# Reviewing a minibinder against a DUF305 domain-containing protein

The target is a DUF305 domain-containing protein from Falsirhodobacter sp. alg1, possibly one domain of it: MLIKKTTLAAVMTVLVASPVVAQSSMEHSGHMQGSMADHMDVMQTMMHSMDHLPSTGNADADFLLMMIPHHQSAIDMAKVELEQGEDPETREMAEKIISAQQDEITGMKAMLDRLGFEAPE

The starting binder has 75 residues: DDDDEEEETFEEMMERFARAILDGDDRDEIRELMREIMQFMADSDNGGFYFQAFWDFLFVLMMLRRARRRRRRRS

Predicted complex (target, then binder):
């Protein structure tokens, strides 16, 4: 199975796991625990959403239902960057990620509706 | 000897995590494994690569988990 790698996922990885972020976390243990908890919460929220998806038996609908929480997790990771990041270029990229991913989610929900399936959330 | 006990590799952590996702359903156990993996990344000079790999792997595991549930229903 091929994993879809998006430019947005690669950007999120650079933002979250950069050497600067990692070292800052070590120097600010209290903040580091909170930031790590935020990233874990994003991933567990994605997993929770995917676990509670209805099984439709329609390949197109099942694809869309999985992609929506995946896109939402990228948005949530970008929001974590906006909460803790200070680099203007990185923050600008996080804002673009949120906007683009939200537009795609809106489109995928419209596709589900057209196909006769209820969108999650 | 005691000082040179082999540390778990990233691949071994990913294998344990995969088993928890595919064969298990304990949300608290899965979160604890995520914490271990996140700590490994925080301690690594290459944390960005590991974070991206972990996130991609998690998504693939959830796709595989869903596919396995579909096959069971068809059987």

Every structure and binding effect described here is inferred by computation, and none has been measured.

The site is largely helical and rich in methionine. The binder's second and third helices cover a nonpolar surface that includes target Met40, Met43, Met46, Met47 and Met50, while arginines late in the third helix reach target Asp51 and Asp62. Residues belong to the binder unless marked as the target's. Each variant is made from, and compared with, the parent sequence, meaning the best design so far.

## 1. Arg65Asp

Arg65Asp is predicted to impair binding. The third-helix arginine forms a salt bridge with target Asp51, whereas aspartate sets one negative charge beside another. Trading attraction for repulsion is the likely cost, and the parent sequence stands.

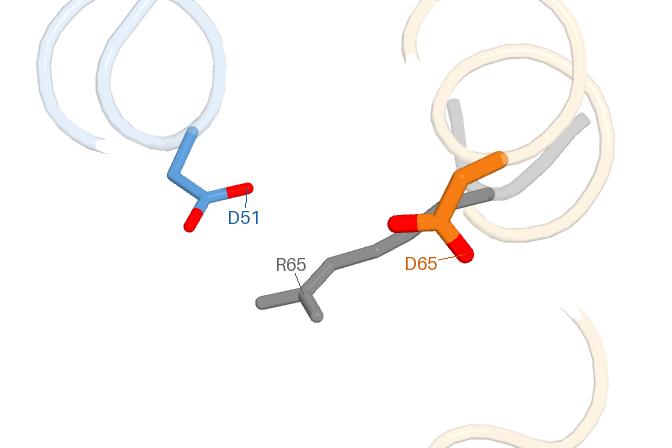
Arg65Asp beside target Asp51, with the old side chain gray, the new one orange and target residues blue. Each close-up shows one of several predicted models, with close polar atoms joined by dashes; a bond that most other predictions lack is treated as absent in the text.

## 2. Arg35Met and Arg65His

Together, Arg35Met and Arg65His are inferior by the score. Position 35, in the second helix, moves from target Met40 to Met36. Histidine, usually neutral, offers target Asp51 only a hydrogen bond, and the shifted binder loses its salt bridges to target Asp62. Weaker charge pairing may be responsible.

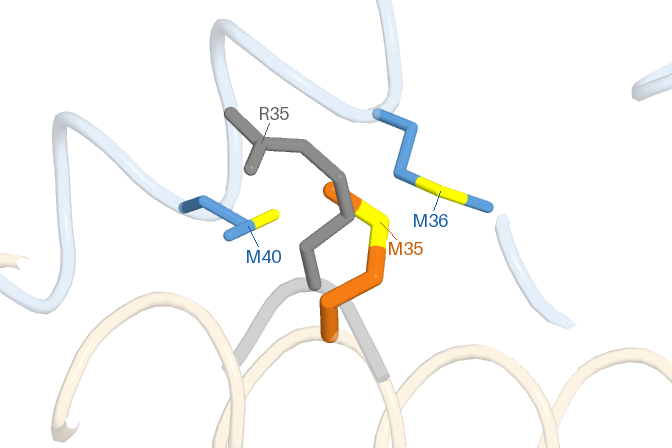
Arg35Met with target Met36 and Met40.

## 3. Arg31Gln and Leu58Asp

Combining Arg31Gln with Leu58Asp is predicted to destabilize the complex severely, and no reliable pose emerges. In the parent sequence, second-helix Arg31 pairs with target Asp41, while third-helix Leu58 rests on target Met43, Met46 and Met47. Burying a carboxylate there is probably costly, though either substitution could contribute.

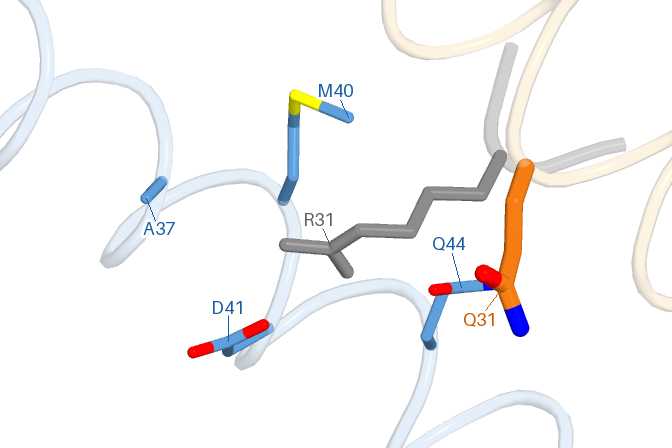
Arg31Gln laid onto the parent pose, with target Met40, Asp41 and Gln44.

## 4. Trp55Pro

Trp55Pro is predicted to impair binding. Tryptophan spans target Met43, Ser73, Ala74 and Met77; proline reaches only target Met43 and Met46. New contacts elsewhere apparently cannot replace the large ring, and proline may also distort the third helix.

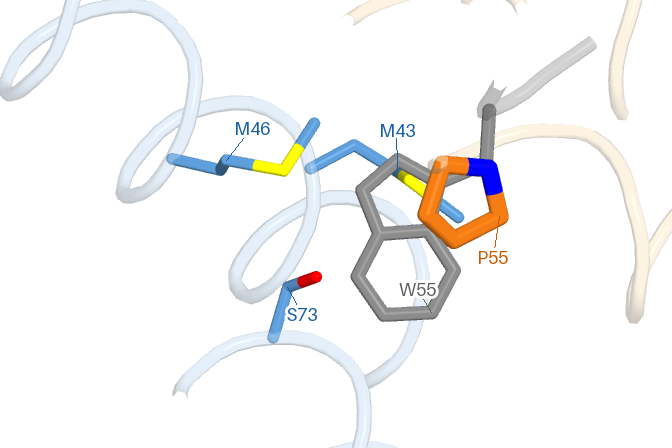
Trp55Pro with target Met43, Met46 and Ser73, the old binder laid onto the new pose.

## 5. Arg31Thr and Leu58Arg

The variant carrying Arg31Thr and Leu58Arg is far inferior by the score and cannot be placed with confidence. Threonine cannot form the salt bridge to target Asp41, and arginine would bring charge among the methionines around Leu58. Both are plausible penalties.

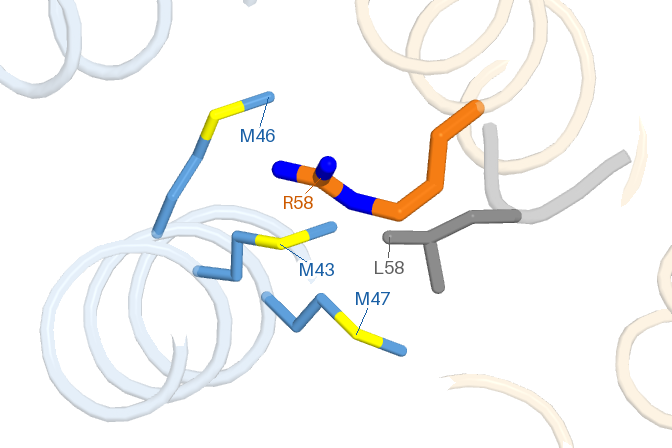
Leu58Arg with target Met43, Met46 and Met47.

## 6. Gly48Tyr

Gly48Tyr is predicted to destabilize the complex. This third-helix glycine has no lasting target contact. Tyrosine reaches target Ser25, but the binder shifts and Arg31 loses its hold on target Met40 and Gln44, which may outweigh the gain.

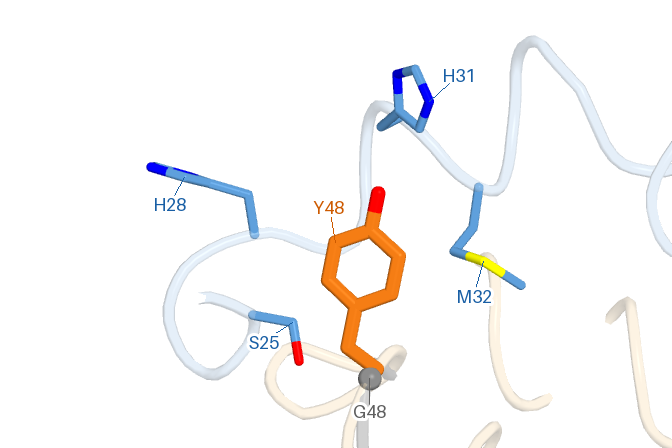
Gly48Tyr with target Ser25, His28, His31 and Met32, the old binder laid onto the new pose.

## 7. Gln52Leu and Leu58Met

Pairing Gln52Leu with Leu58Met is predicted to impair binding greatly, leaving no dependable pose. Gln52 has no steady partner in the parent sequence, so suspicion falls on position 58, where flexible methionine may fit the target's methionines less well than branched leucine. The pairing leaves this unproven.

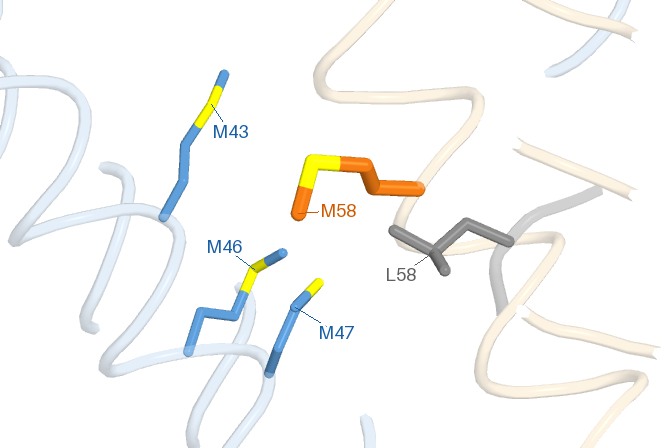
Leu58Met with target Met43, Met46 and Met47.

## 8. Met63Gln and Leu64Glu

Together, Met63Gln and Leu64Glu are predicted to improve binding, and both enter the parent sequence. Gln63 lies against target Met66 as methionine did, and position 64 has no steady target contact before or after. The pose shifts, but the contacts do not explain why a more polar third helix helps.

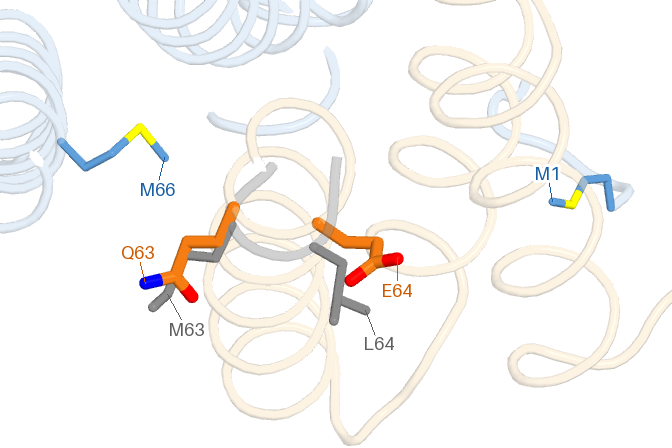
Met63Gln and Leu64Glu with target Met1 and Met66.

## 9. Met62Trp and Arg69Asn

With Met62Trp and Arg69Asn, the complex is predicted to be strongly destabilized, and its arrangement is uncertain. In the parent's third helix, Met62 sits against target Met47 and Met50, and Arg69 pairs with target Asp51. Tryptophan may be too bulky, while asparagine removes the charge.

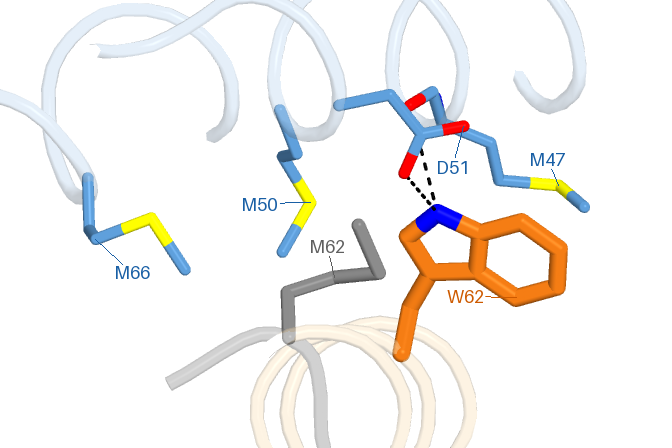
Met62Trp with target Met47, Met50, Asp51 and Met66.

## 10. Arg31Met and Leu58Phe

Arg31Met with Leu58Phe is far inferior by the score. Met31 still touches target Met40 and Gln44 but gives up the salt bridge and hydrogen bond that arginine made. Phe58 meets the same methionines as leucine, yet the binder shifts and Met34, Met38 and Phe51 lose contacts. Lost polar bonds, ring bulk or both could be responsible.

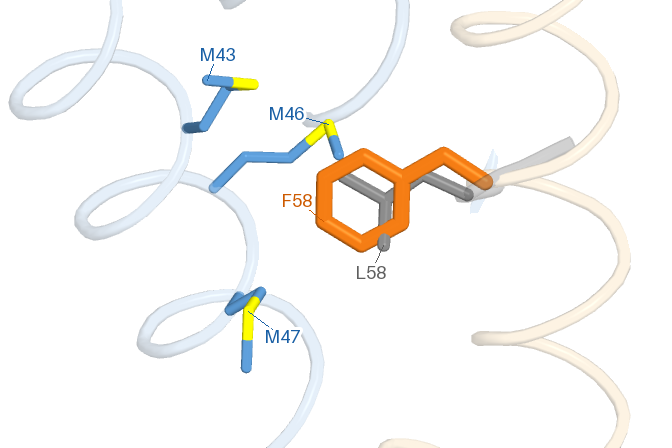
Leu58Phe with target Met43, Met46 and Met47, the old binder laid onto the new pose.

## 11. Arg27Val

Arg27Val is predicted to impair binding severely and yields no trustworthy pose. Arg27 only grazes target Gln44 in the parent sequence, so its contacts do not explain the loss. Valine's low helix propensity might unsettle the second helix.

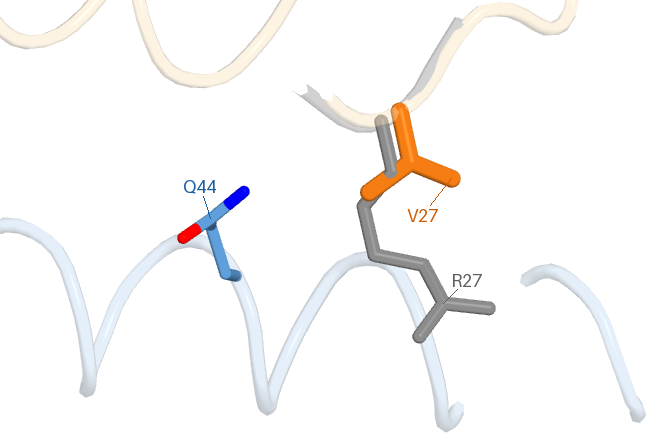
Arg27Val laid onto the parent pose, beside target Gln44.

## 12. Leu58Tyr

Leu58Tyr is predicted to destabilize the complex greatly, with no reliable placement of the binder. Tyrosine would press a large, polar-tipped ring against target Met43, Met46 and Met47. This variant isolates position 58 and, with the earlier pairs, suggests that leucine's shape matters as well as its hydrophobicity.

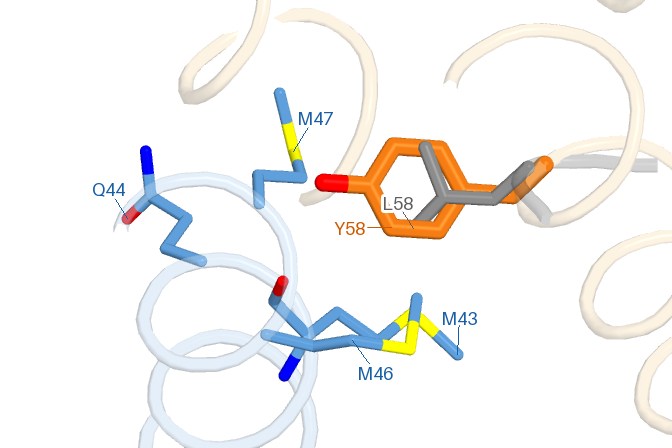
Leu58Tyr laid onto the parent pose, with target Met43, Gln44, Met46 and Met47.

## 13. Met41Ile and Phe51Leu

The variant carrying Met41Ile and Phe51Leu is superior by the score and becomes the parent sequence. Second-helix position 41, previously without a steady partner, now brushes target Met36. Third-helix Leu51 keeps target His39 and Met43 but lets go of target Met77. As the pose shifts, Met34 gains target Met47 and Phe57 gains target Val11, while Arg31 and Met38 lose contacts. The binder may sit better overall, but neither substitution can be credited alone.

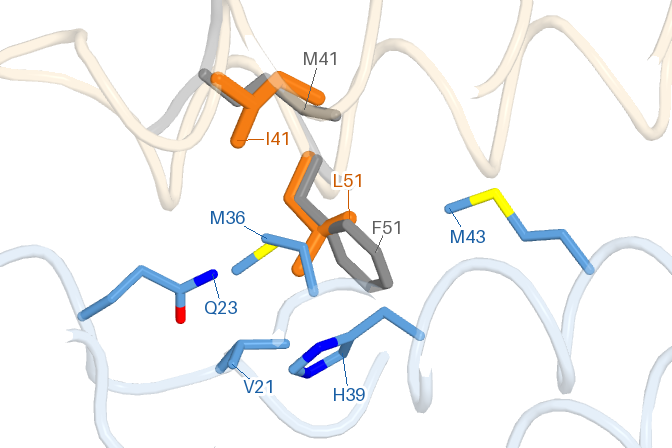
Phe51Leu and Met41Ile with target Met36, His39 and Met43, the old binder laid onto the new pose.

## 14. Arg66Tyr

Arg66Tyr is predicted to stabilize the complex and is carried forward. Arginine forms a salt bridge with target Asp62 and hydrogen bonds to the backbone of target Leu53 and Pro54. Tyrosine lies against the target's Leu53, Pro54, Ser55, Asp62 and Met66, hydrogen bonding to that Pro54 backbone and to Asp62. Broader packing on the loop, with polar bonding retained, probably repays the lost charge.

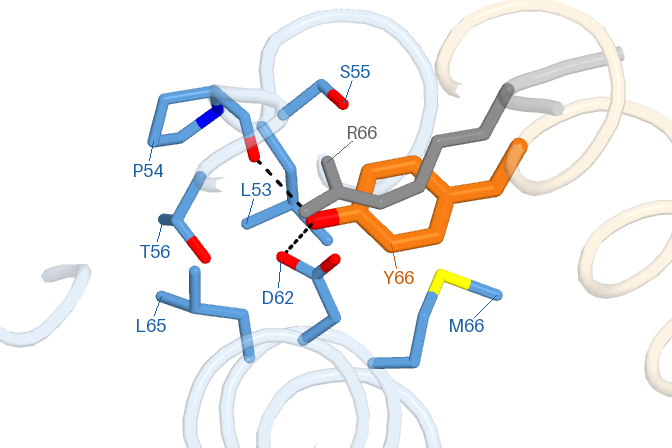
Arg66Tyr with target Leu53, Pro54, Ser55, Asp62 and Met66.

## 15. Ile41Gln and Arg69Lys

Combining Ile41Gln with Arg69Lys is predicted to impair binding. Neither residue at position 41 holds a steady target contact here. Arg69 hydrogen bonds to the backbone of target Asp51 and Leu53, while lysine keeps only the former. Arginine's forked end may bridge them better, though position 41 could also matter.

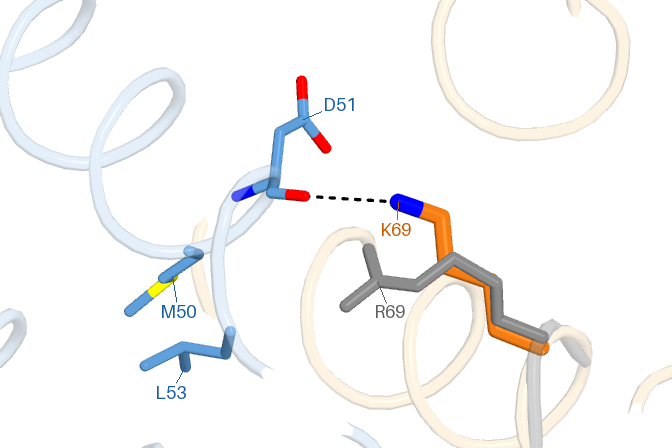
Arg69Lys with target Met50, Asp51 and Leu53.

## 16. Arg27Pro and Arg65Trp

Arg27Pro with Arg65Trp is far inferior by the score, and no credible pose results. Arg27 now lacks a steady partner, but proline could disrupt its helix. Tryptophan at position 65 cannot supply the salt bridge to target Asp51.

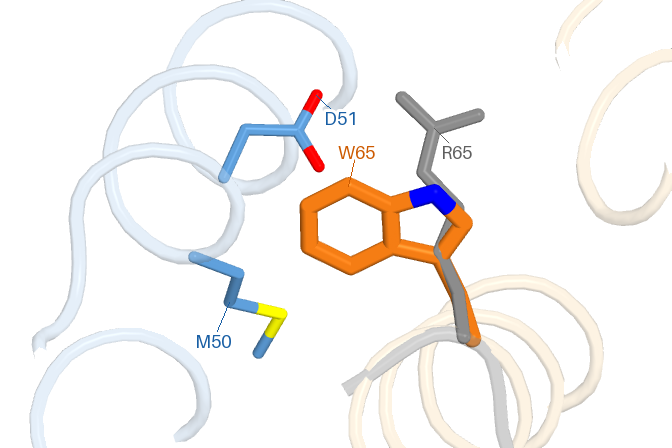
Arg65Trp laid onto the parent pose, with target Met50 and Asp51.

## 17. Gln52Met and Arg65Met

Gln52Met and Arg65Met together are predicted to impair binding greatly. Position 52 trades its present contact with target Ser18 for a glancing one with target Val16, and Met65 loses target Asp51 altogether. The result again fits a need for positive charge at position 65, without isolating it.

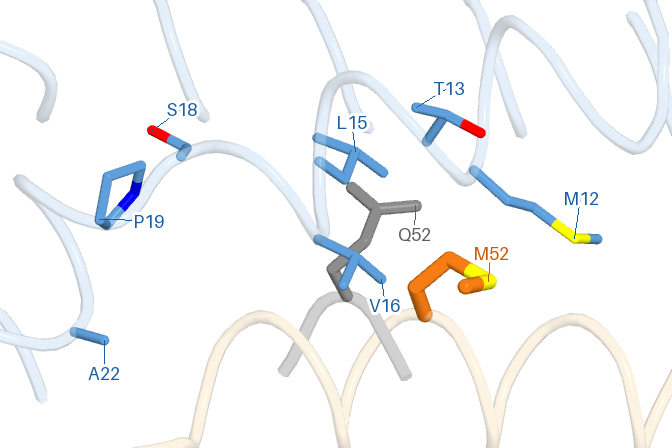
Gln52Met with target Leu15, Val16, Ser18 and their neighbors.

## 18. Met38Leu and Arg73Ser

Met38Leu with Arg73Ser leaves predicted binding about unchanged, so the parent sequence stays. Second-helix Leu38 keeps target Met36 and Met40 and exchanges target Met43 for His39. Near the binder's end, Ser73 only skims target Ser55, where arginine rested. Both positions may be tolerant, or their effects may cancel.

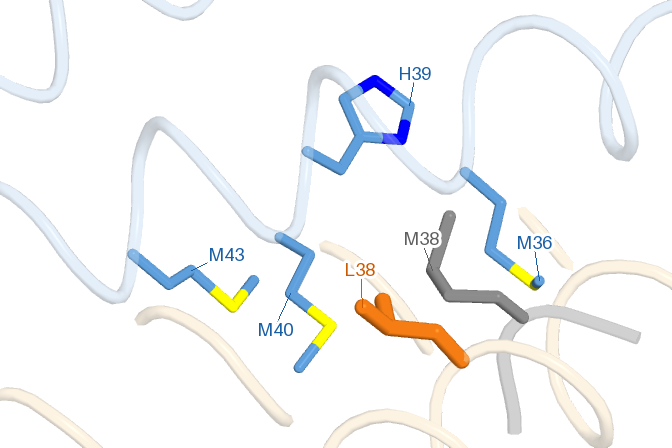
Met38Leu with target Met36, His39, Met40 and Met43.

## 19. Trp55Ser and Arg70Gln

Pairing Trp55Ser with Arg70Gln is predicted to destabilize the complex. Serine scarcely reaches target Met43 and loses target Ser73, Ala74 and Met77. Gln70 reduces a salt bridge with target Asp62 to a hydrogen bond. The missing ring echoes Trp55Pro, although either substitution may contribute.

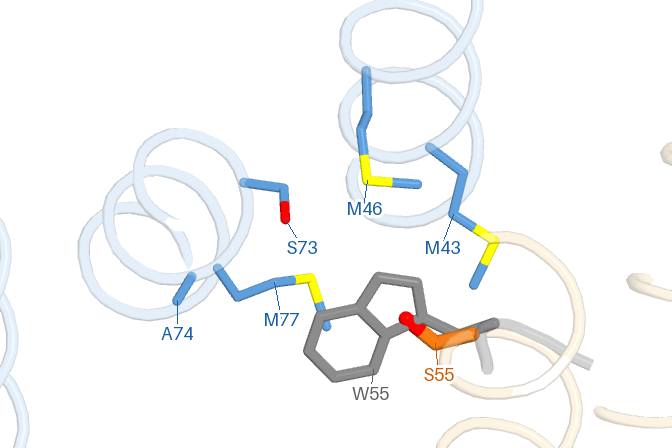
Trp55Ser with target Met43, Ser73, Ala74 and Met77.

## The resulting design and what the target wants

The best design, variant 14, carries Met41Ile, Phe51Leu, Met63Gln, Leu64Glu and Arg66Tyr. It is far superior to the start by the score, and its interface is predicted with confidence.

Its sequence is: DDDDEEEETFEEMMERFARAILDGDDRDEIRELMREIMQFIADSDNGGFYLQAFWDFLFVLMQERYARRRRRRRS

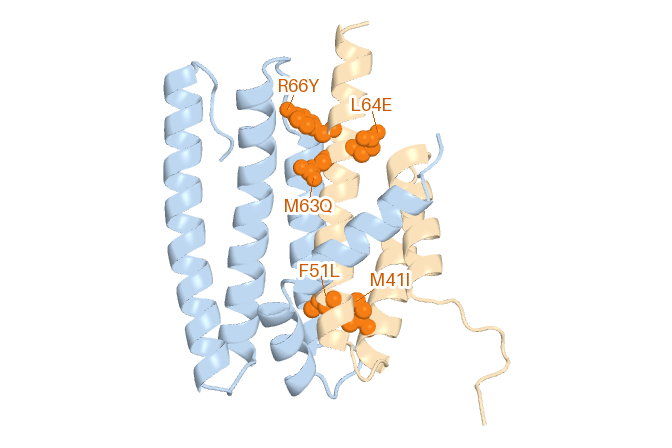
The whole final complex, with the target pale blue, the binder pale orange and side chains that differ from the start as orange spheres.

The predictions favor a nonpolar third-helix face closely fitted to the target's methionines. That means leucine at 58 against target Met43, Met46 and Met47, and tryptophan at 55 reaching target Ser73 and Met77. Methionine at 62 probably belongs here too, though it is changed only in a pair. Met34, Phe54 and Phe59 extend this surface but are untested.

Toward the target's loop and acidic residues, the predictions favor arginine at 65 for target Asp51 and tyrosine at 66 for combined packing and hydrogen bonding. Arginines at 69 and 70 have support only from paired substitutions, as do Ile41 with Leu51 and Gln63 with Glu64.

They disfavor aromatic bulk and probably charge at 58, small residues at 55, loss of positive charge at 65 and tyrosine at 48. They also caution against replacing Arg31, always changed alongside Leu58, or Arg27, whose sparse contacts give no warning of its sensitivity.